Minibinder variants against an ArsR/SmtB family transcription factor

The target was an actinomycete transcription factor of the ArsR/SmtB family. The sequence used may represent only one domain of the protein.

Target sequence: MDADPAVPDRRPATVAEARALAHPVRLRILRLLGETDLTNRELADVLGRDPATVLHHLRQLVAAGFVEPLDVRRGRRNARERPYRSTGRSWWLSAPEEETPAGPLSEGQRGATAALAALRDELDDAGGDAVVGMARFVLHLSPTDLARLDAELLEVLDRWQLGDAERRDQPAYGGFVLLHELRPGVGPGSPAPD

Starting binder, 82 residues: SDIELLSVKFKLLDPDGNPDEDDEDEAIVMTFRDKDGNLKYADYYWVEGGPDEEYIKDMSDEDKAFYREAMAAFDAKIEALD

The two are predicted to dock like this:
Amino acid sequence: MDADPAVPDRRPATVAEARALAHPVRLRILRLLGETDLTNRELADVLGRDPATVLHHLRQLVAAGFVEPLDVRRGRRNARERPYRSTGRSWWLSAPEEETPAGPLSEGQRGATAALAALRDELDDAGGDAVVGMARFVLHLSPTDLARLDAELLEVLDRWQLGDAERRDQPAYGGFVLLHELRPGVGPGSPAPD
Amino acid sequence: SDIELLSVKFKLLDPDGNPDEDDEDEAIVMTFRDKDGNLKYADYYWVEGGPDEEYIKDMSDEDKAFYREAMAAFDAKIEALD
């Protein structure tokens, strides 16, 4: 009955969900499947990756609920093929609240590192004039103001995402936002580098 | 894992084992060495089976156990390469 679809509430990712998203190939697969349904072979061709590698990553994404396999169909040369579809789940997840004590990196840092690697690959593929905007900055904020800034950024993105289905005939643009502490251990009053 | 993945190869195979230009399905074929040194083989037809449990549902319990171990070794190998 609702007049408009409500913005789904974000929830923290589970550790398993965060780990499934913390790989650059899987992040690239999710962006590709957000545009259209694709088979293992089509993904492998686009990514320039071995089909076995893509199969592994698809299985991880299916198990974590980010991708669903569709019904088998006949494709080129009448061979059977299985297309896959993104569930859209990852847009509505926030960072996990609990982290495993394994390794030197937190789950958030693993996710950020994977996203940076995927972005690098996507920019390399897009070519020399692909960048349409960039901001690099340092801000000094209280914890309350930092949380407010983070929420405002997400609100802007969510607002634009809600109308996206009606704009699919327009060119696609990828983006990435990361807020992070600067290096711990720098003493108070250290000047920000220029 | 008690098995070692030795190779992964990509093959187009007729699901019934007979060659046919128009009916070949994509598969990976994996070769393993078990802890006794014996070679063992597993395959996965991602167009037929969907999730692993559906693909193996009619196998014996022993074959299911081997297949699950084989897929875990495959997954571990790929993750180590990345």

The site on the target included a helical surface carrying P51, A52, T53, L55, H56 and H57, and a stretch of strand and loop from about V72 to Y84. It was rich in arginines, among them R26, R41, R59, R74 and R80. The binder met it with strands, loops and two helices.

All structures and outcomes were computed rather than measured, with binding predicted from a model's assessment of the interface. Each design was made from, and compared with, the best one so far, called the baseline.

Design 1. The mutation D25->R reversed a charge in the binder's second strand, where the aspartate had lain against target R80 in a salt bridge. Predicted binding was about the same, and the starting design remained the baseline. The arginine still touched R80 despite their like charges, while binder D23 gained a salt bridge to that residue and binder E24 a backbone hydrogen bond. These neighbours may have made up for the loss.

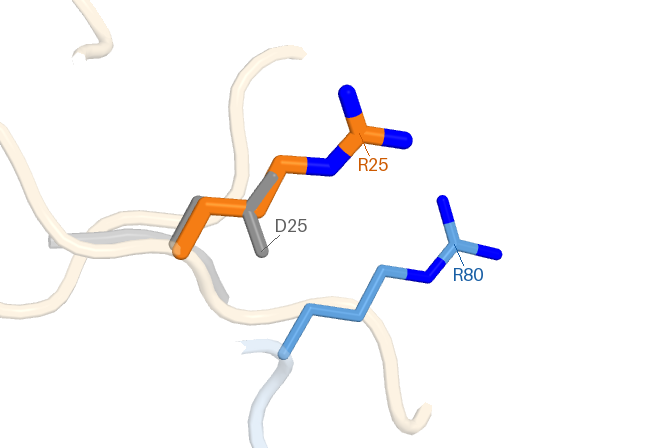
Binder mutation D25->R beside target R80, with the old side chain in gray, the new one in orange and the target in blue. These views use one predicted model apiece and draw its polar contacts as dashes; the description keeps to bonds found in a majority of the models.

Design 2. In the binder's second helix, I78->V shortened a side chain that had rested against target T53 and H56. The result was a comparable predicted binder and was not kept. Valine reached the same residues, suggesting that the extra carbon of isoleucine added little.

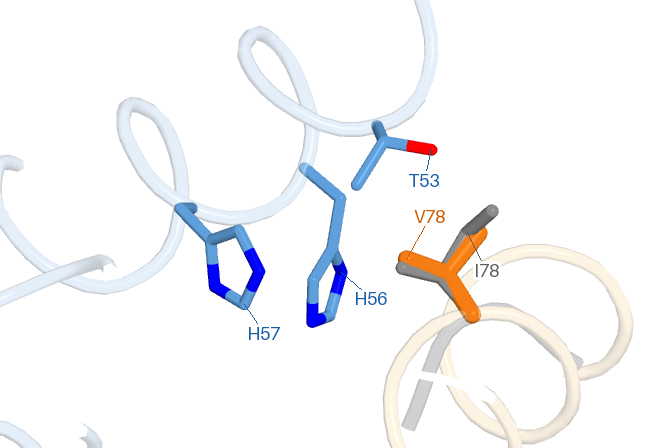
Binder mutation I78->V with target T53, H56 and H57.

Design 3. E79->Y put an aromatic ring in the same helix. The glutamate had formed a salt bridge with target R26 and had lain against target H56, hydrogen bonding to it. This was a far poorer predicted binder. The model could not place it on the target with confidence, so its contacts were unknown, but a bulky, neutral ring was probably a poor substitute for an acid beside R26.

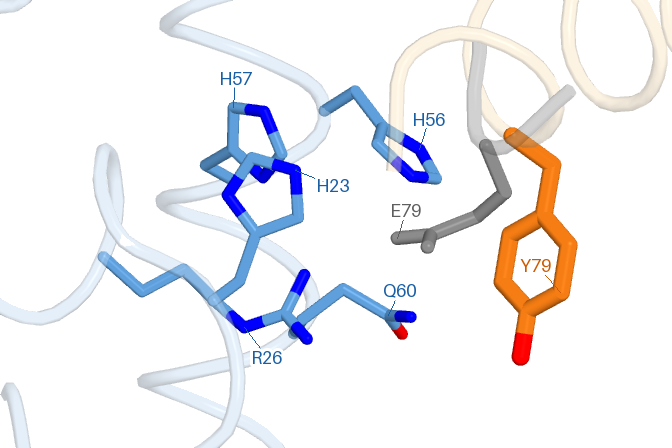
Binder mutation E79->Y with target H23, R26, H56, H57 and Q60.

Design 4. Binder W46, in a loop, had contacted target N40 and L55 and made a backbone hydrogen bond to target R82. With W46->Q, the design became a poorer predicted binder. No reliable bound arrangement emerged. A plausible reason was that polar glutamine offered too little nonpolar surface to cover L55.

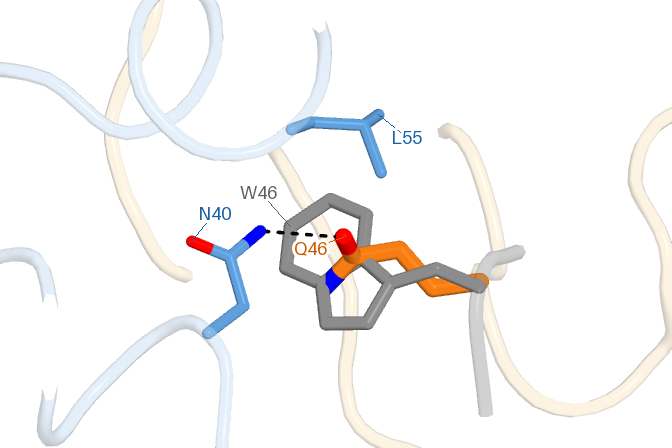
Binder mutation W46->Q near target N40 and L55.

Design 5. D75->S replaced an acid in the binder's second helix that had touched and hydrogen bonded to target H56 and formed a salt bridge with target R59. A poorer predicted binder resulted, and its position on the target was uncertain. Serine is shorter and uncharged, so it probably could not serve both partners.

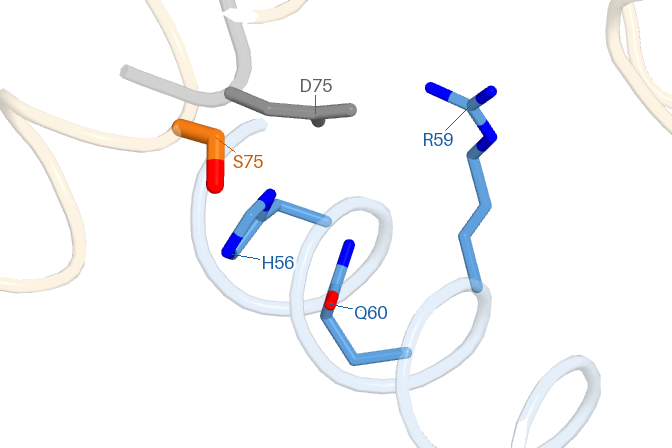
Binder mutation D75->S with target H56, R59 and Q60.

Design 6. W46->L exchanged the binder's loop tryptophan, which had sat against target N40 and L55, for a smaller aliphatic residue. The design was a far better predicted binder and became the baseline. Leucine kept those contacts, though not the backbone hydrogen bond to target R82. Binder V47 now reached target V72, binder F74 reached target L55, and binder D25 hydrogen bonded to the backbone of target R80. Binder E48 lost its salt bridge with R80, and binder D82 its packing against target H23. Taken with the glutamine result, this suggested that a compact nonpolar side chain covered L55 while letting nearby residues settle closer.

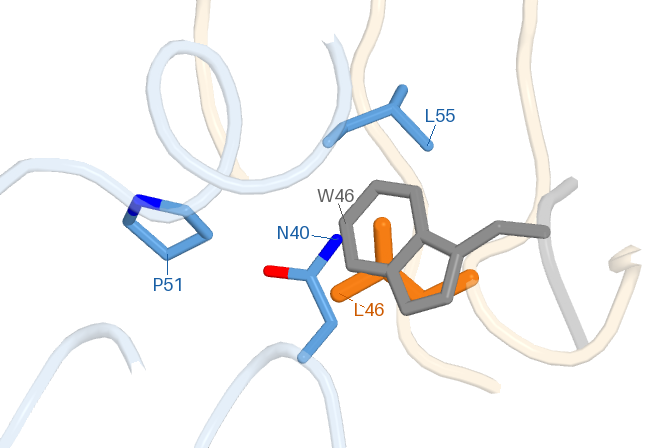
Binder mutation W46->L near target N40, P51 and L55.

Design 7. G49->W added a large side chain at a binder loop position that had only grazed target V62, P69, R82 and Y84. It gave a far poorer predicted binder. The tryptophan lay against target R59, V62 and Y84, but the binder shifted, its E26 pressing against target R41 and its D25 losing the hydrogen bond to target R80. The ring may have fitted only by displacing the binder, or the loop may have needed glycine's flexibility.

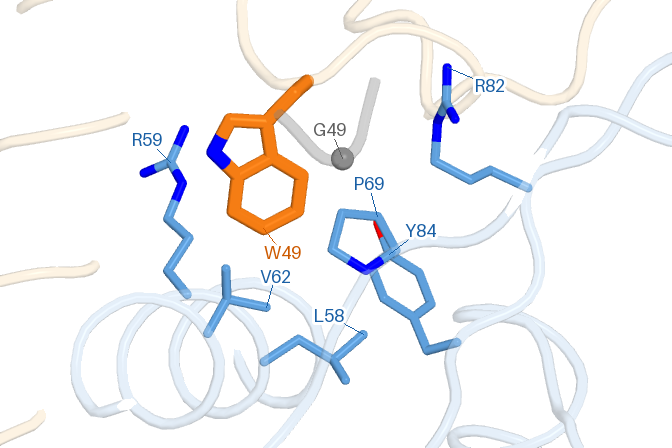
Binder mutation G49->W among target L58, R59, V62, P69, R82 and Y84.

Design 8. D82->I altered the binder's last residue. In the baseline, this aspartate touched target R49 and T53, with a salt bridge to R49, a hydrogen bond to target H57 and a backbone hydrogen bond to target H23. The variant was a poorer predicted binder. Isoleucine lay against H23 alone, and contacts also lapsed between binder F10 and target R41 and between binder V47 and target V72. Those wider losses may have mattered alongside the local ones.

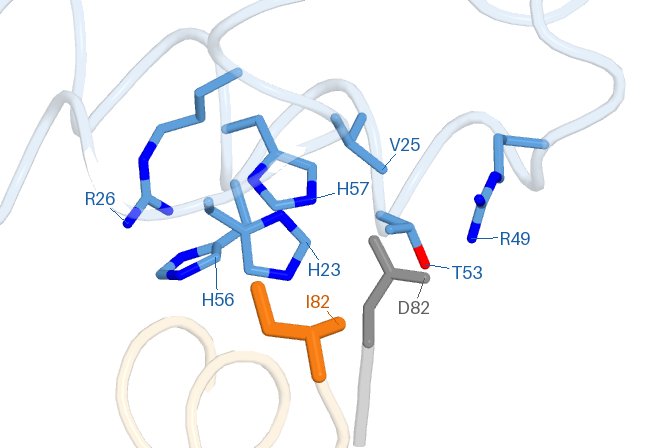
Binder mutation D82->I with target residues including H23, R49, T53 and H57.

Design 9. D23->Q neutralized a binder loop residue that had formed a salt bridge with target R74. The design was neither a better nor a poorer predicted binder, and the baseline stood. Glutamine found no lasting partner. Binder D25 lost its hydrogen bond to target R80, while binder D75 gained a backbone hydrogen bond to target H56. The salt bridge from position 23 appeared dispensable.

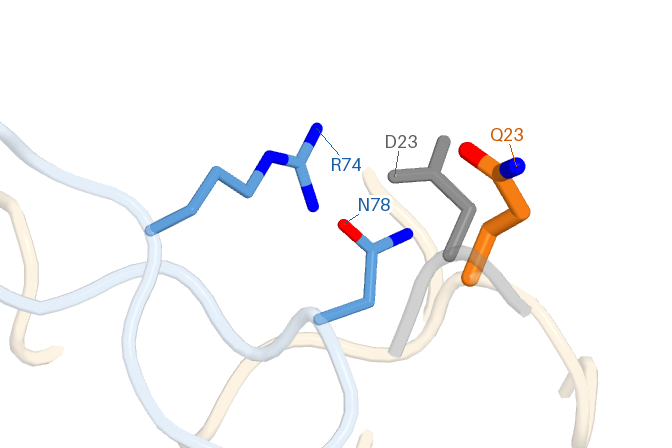
Binder mutation D23->Q near target R74 and N78.

Design 10. D75->N swapped the binder aspartate that engaged target H56 and R59 for an amide of nearly the same size. This made a far poorer predicted binder, for which the model found no dependable placement. Since asparagine and serine both fell short despite being able to hydrogen bond, the negative charge was probably what this position needed.

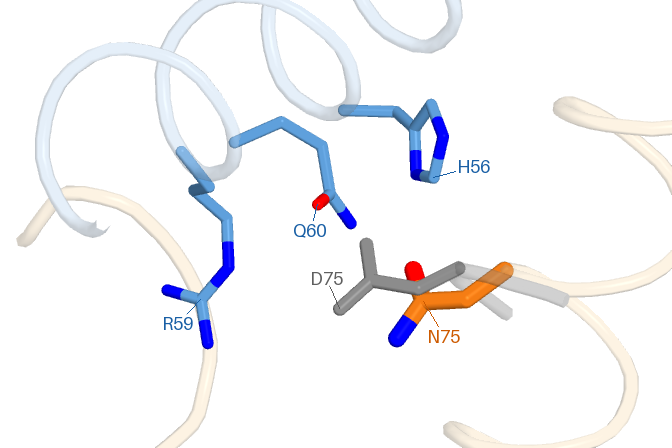
Binder mutation D75->N with target H56, R59 and Q60.

Design 11. L12->P introduced proline into the binder's first strand, where leucine had made only marginal contact with target R77. The outcome was a far poorer predicted binder. Proline had no stable contact, and the binder moved: its I28 left target A52 and L55, and its D52 lost a salt bridge with target R59. New contacts from binder F10 to target N40 and A44, and from binder K11 to target R41, did not compensate. Proline lacks a backbone amide hydrogen and likely distorted the sheet.

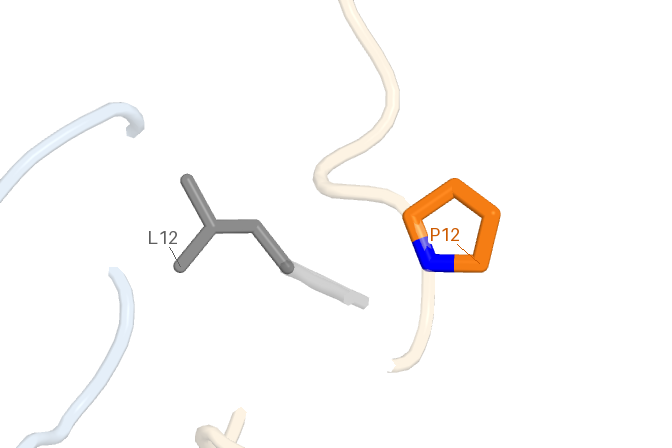
Binder mutation L12->P, with the old binder laid onto the new pose.

Design 12. Also in the first strand, F10->W enlarged a binder ring that had rested on target R41 and P51. The design was a far poorer predicted binder. Tryptophan only brushed those residues, and binder D82 lost its packing against target R49. The larger ring apparently could not sit where phenylalanine had.

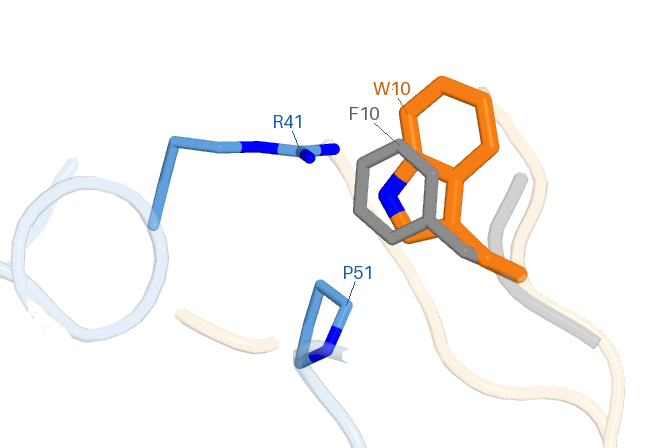
Binder mutation F10->W beside target R41 and P51.

Design 13. E24->R reversed a charge in the binder's second strand, at a residue that had lightly touched target N78, A79 and R80. Predicted binding hardly changed, and the mutation was dropped. Arginine made no consistent contact, and binder D25 lost its hydrogen bond to R80. In this baseline the side chain was probably too loosely engaged for its charge to matter.

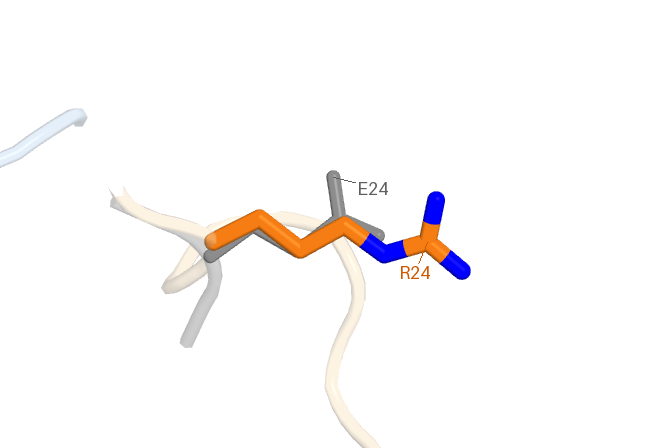
Binder mutation E24->R in close-up.

Design 14. E48->A trimmed a binder loop residue that, in the baseline, only skimmed target R82 and Y84. It yielded an equivalent predicted binder and was not carried forward. Alanine made a backbone hydrogen bond to R82. The glutamate side chain, whose salt bridge had already gone with W46->L, seemed to contribute little.

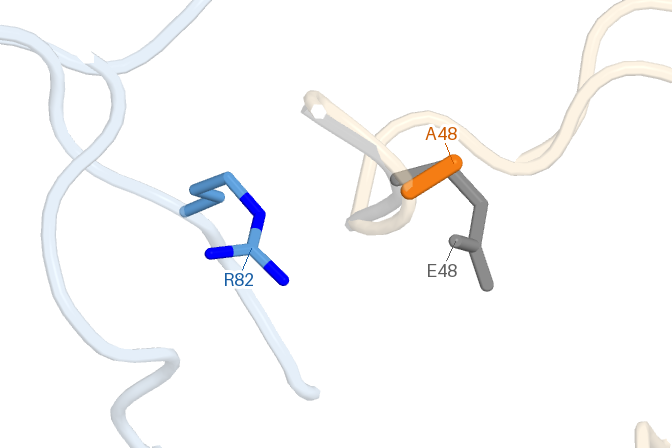
Binder mutation E48->A beside target R82.

Design 15. D23->G removed the binder loop side chain that paired with target R74. This was a better predicted binder and became the baseline, with L46 retained. Glycine itself held no steady contact, but binder E24 took over the salt bridge to R74 and formed a backbone-to-backbone hydrogen bond with target R80. Binder D25 kept only its salt bridge to R80. Because glutamine had removed the same charge without benefit, the gain probably came from glycine's backbone freedom, which could have let E24 move into place.

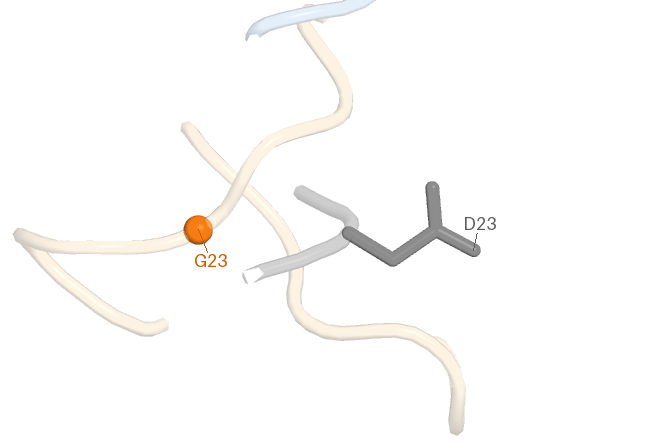
Binder mutation D23->G, with the old binder laid onto the new pose.

Design 16. D25->Y replaced the second-strand binder aspartate that formed a salt bridge with target R80. As a predicted binder, the design was level with the baseline, which stayed in place. Tyrosine lay against R80, while binder Y44 lost contact with target R59. Packing seemed able to stand in for charge pairing here, consistent with the earlier tolerance of arginine.

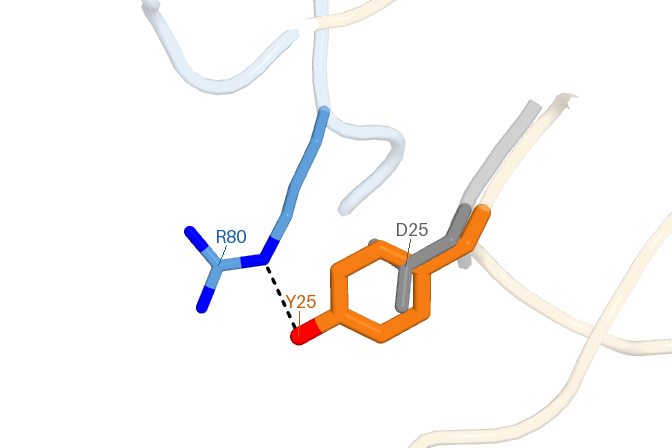
Binder mutation D25->Y beside target R80.

Design 17. F74->H put a smaller, polar ring in the binder's second helix, where phenylalanine had covered target A52, L55 and H56. A far poorer predicted binder followed. Histidine reached only A52, binder Y44 and D52 both lost hold of target R59, and binder D82 traded packing against target R49 for H23. The nonpolar ring had probably helped seat this whole part of the binder against the target helix.

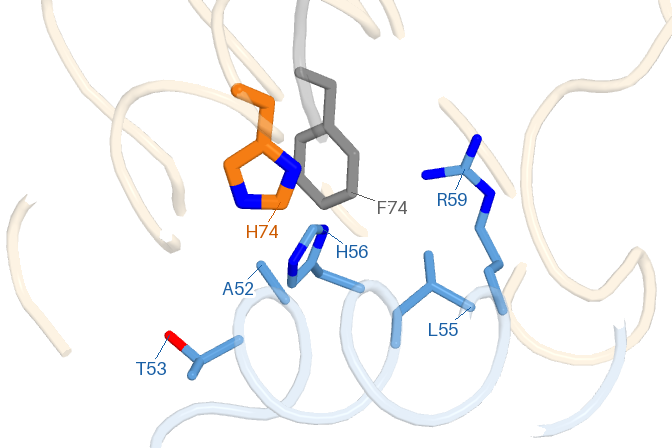
Binder mutation F74->H with target A52, T53, L55, H56 and R59.

Design 18. D82->L replaced the binder's terminal aspartate, which touched target T53, formed a salt bridge with target R49 and hydrogen bonded to target H57. The design was a similar predicted binder and was not adopted. Leucine made only faint contact with target H23 and R49, while binder L81 gained a backbone hydrogen bond to H23. The acid therefore seemed inessential. That new bond, or the branching of isoleucine close to the backbone, might explain why D82->I had fared worse, but the baselines differed and the contacts did not settle the question.

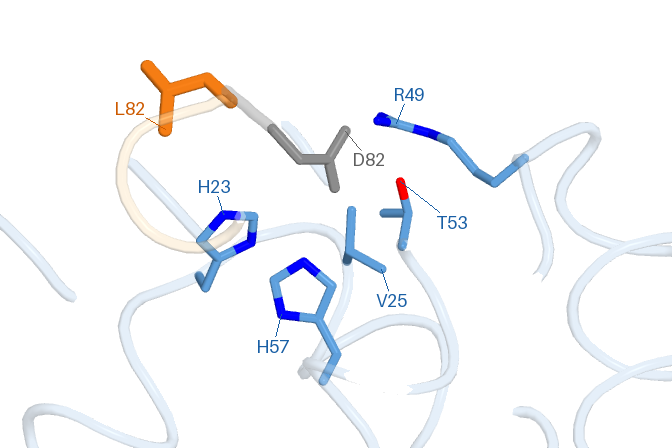
Binder mutation D82->L with target H23, V25, R49, T53 and H57.

The best design overall was design 15, carrying W46->L + D23->G. It was a far better predicted binder than the starting design, and its interface was modelled with confidence.

Final sequence: SDIELLSVKFKLLDPDGNPDEDGEDEAIVMTFRDKDGNLKYADYYLVEGGPDEEYIKDMSDEDKAFYREAMAAFDAKIEALD

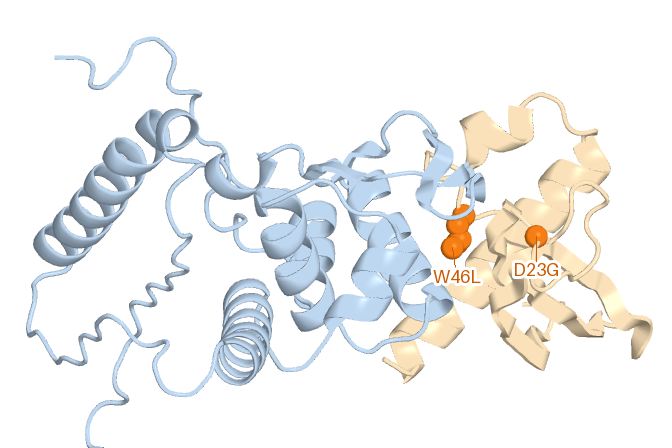
The final complex, with the target in pale blue, the binder in pale orange and the changes W46->L + D23->G marked by orange spheres.

The predictions favored a binder that covered target P51, A52, L55 and H56 with nonpolar side chains of closely matched size. On the binder, this meant phenylalanine over tryptophan at 10, phenylalanine over histidine at 74, and leucine over both tryptophan and glutamine at 46. Isoleucine and valine served equally at 78. Binder I28, Y44 and V47 added further packing, though they were never varied.

Around that patch, the predictions favored acids at binder positions 75 and 79, paired with target R59 and R26 respectively and both hydrogen bonded to target H56. Not every modelled salt bridge mattered as much: binder position 25 accepted arginine or tyrosine, and 82 accepted leucine, although isoleucine did worse. Glycine was preferred at binder position 23, where it left the neighbouring E24 to meet target R74 and R80. The changes to avoid were loss of charge at binder 75 or 79, polar replacements at 46 or 74, tryptophan at 10 or 49, and proline in the first strand at 12.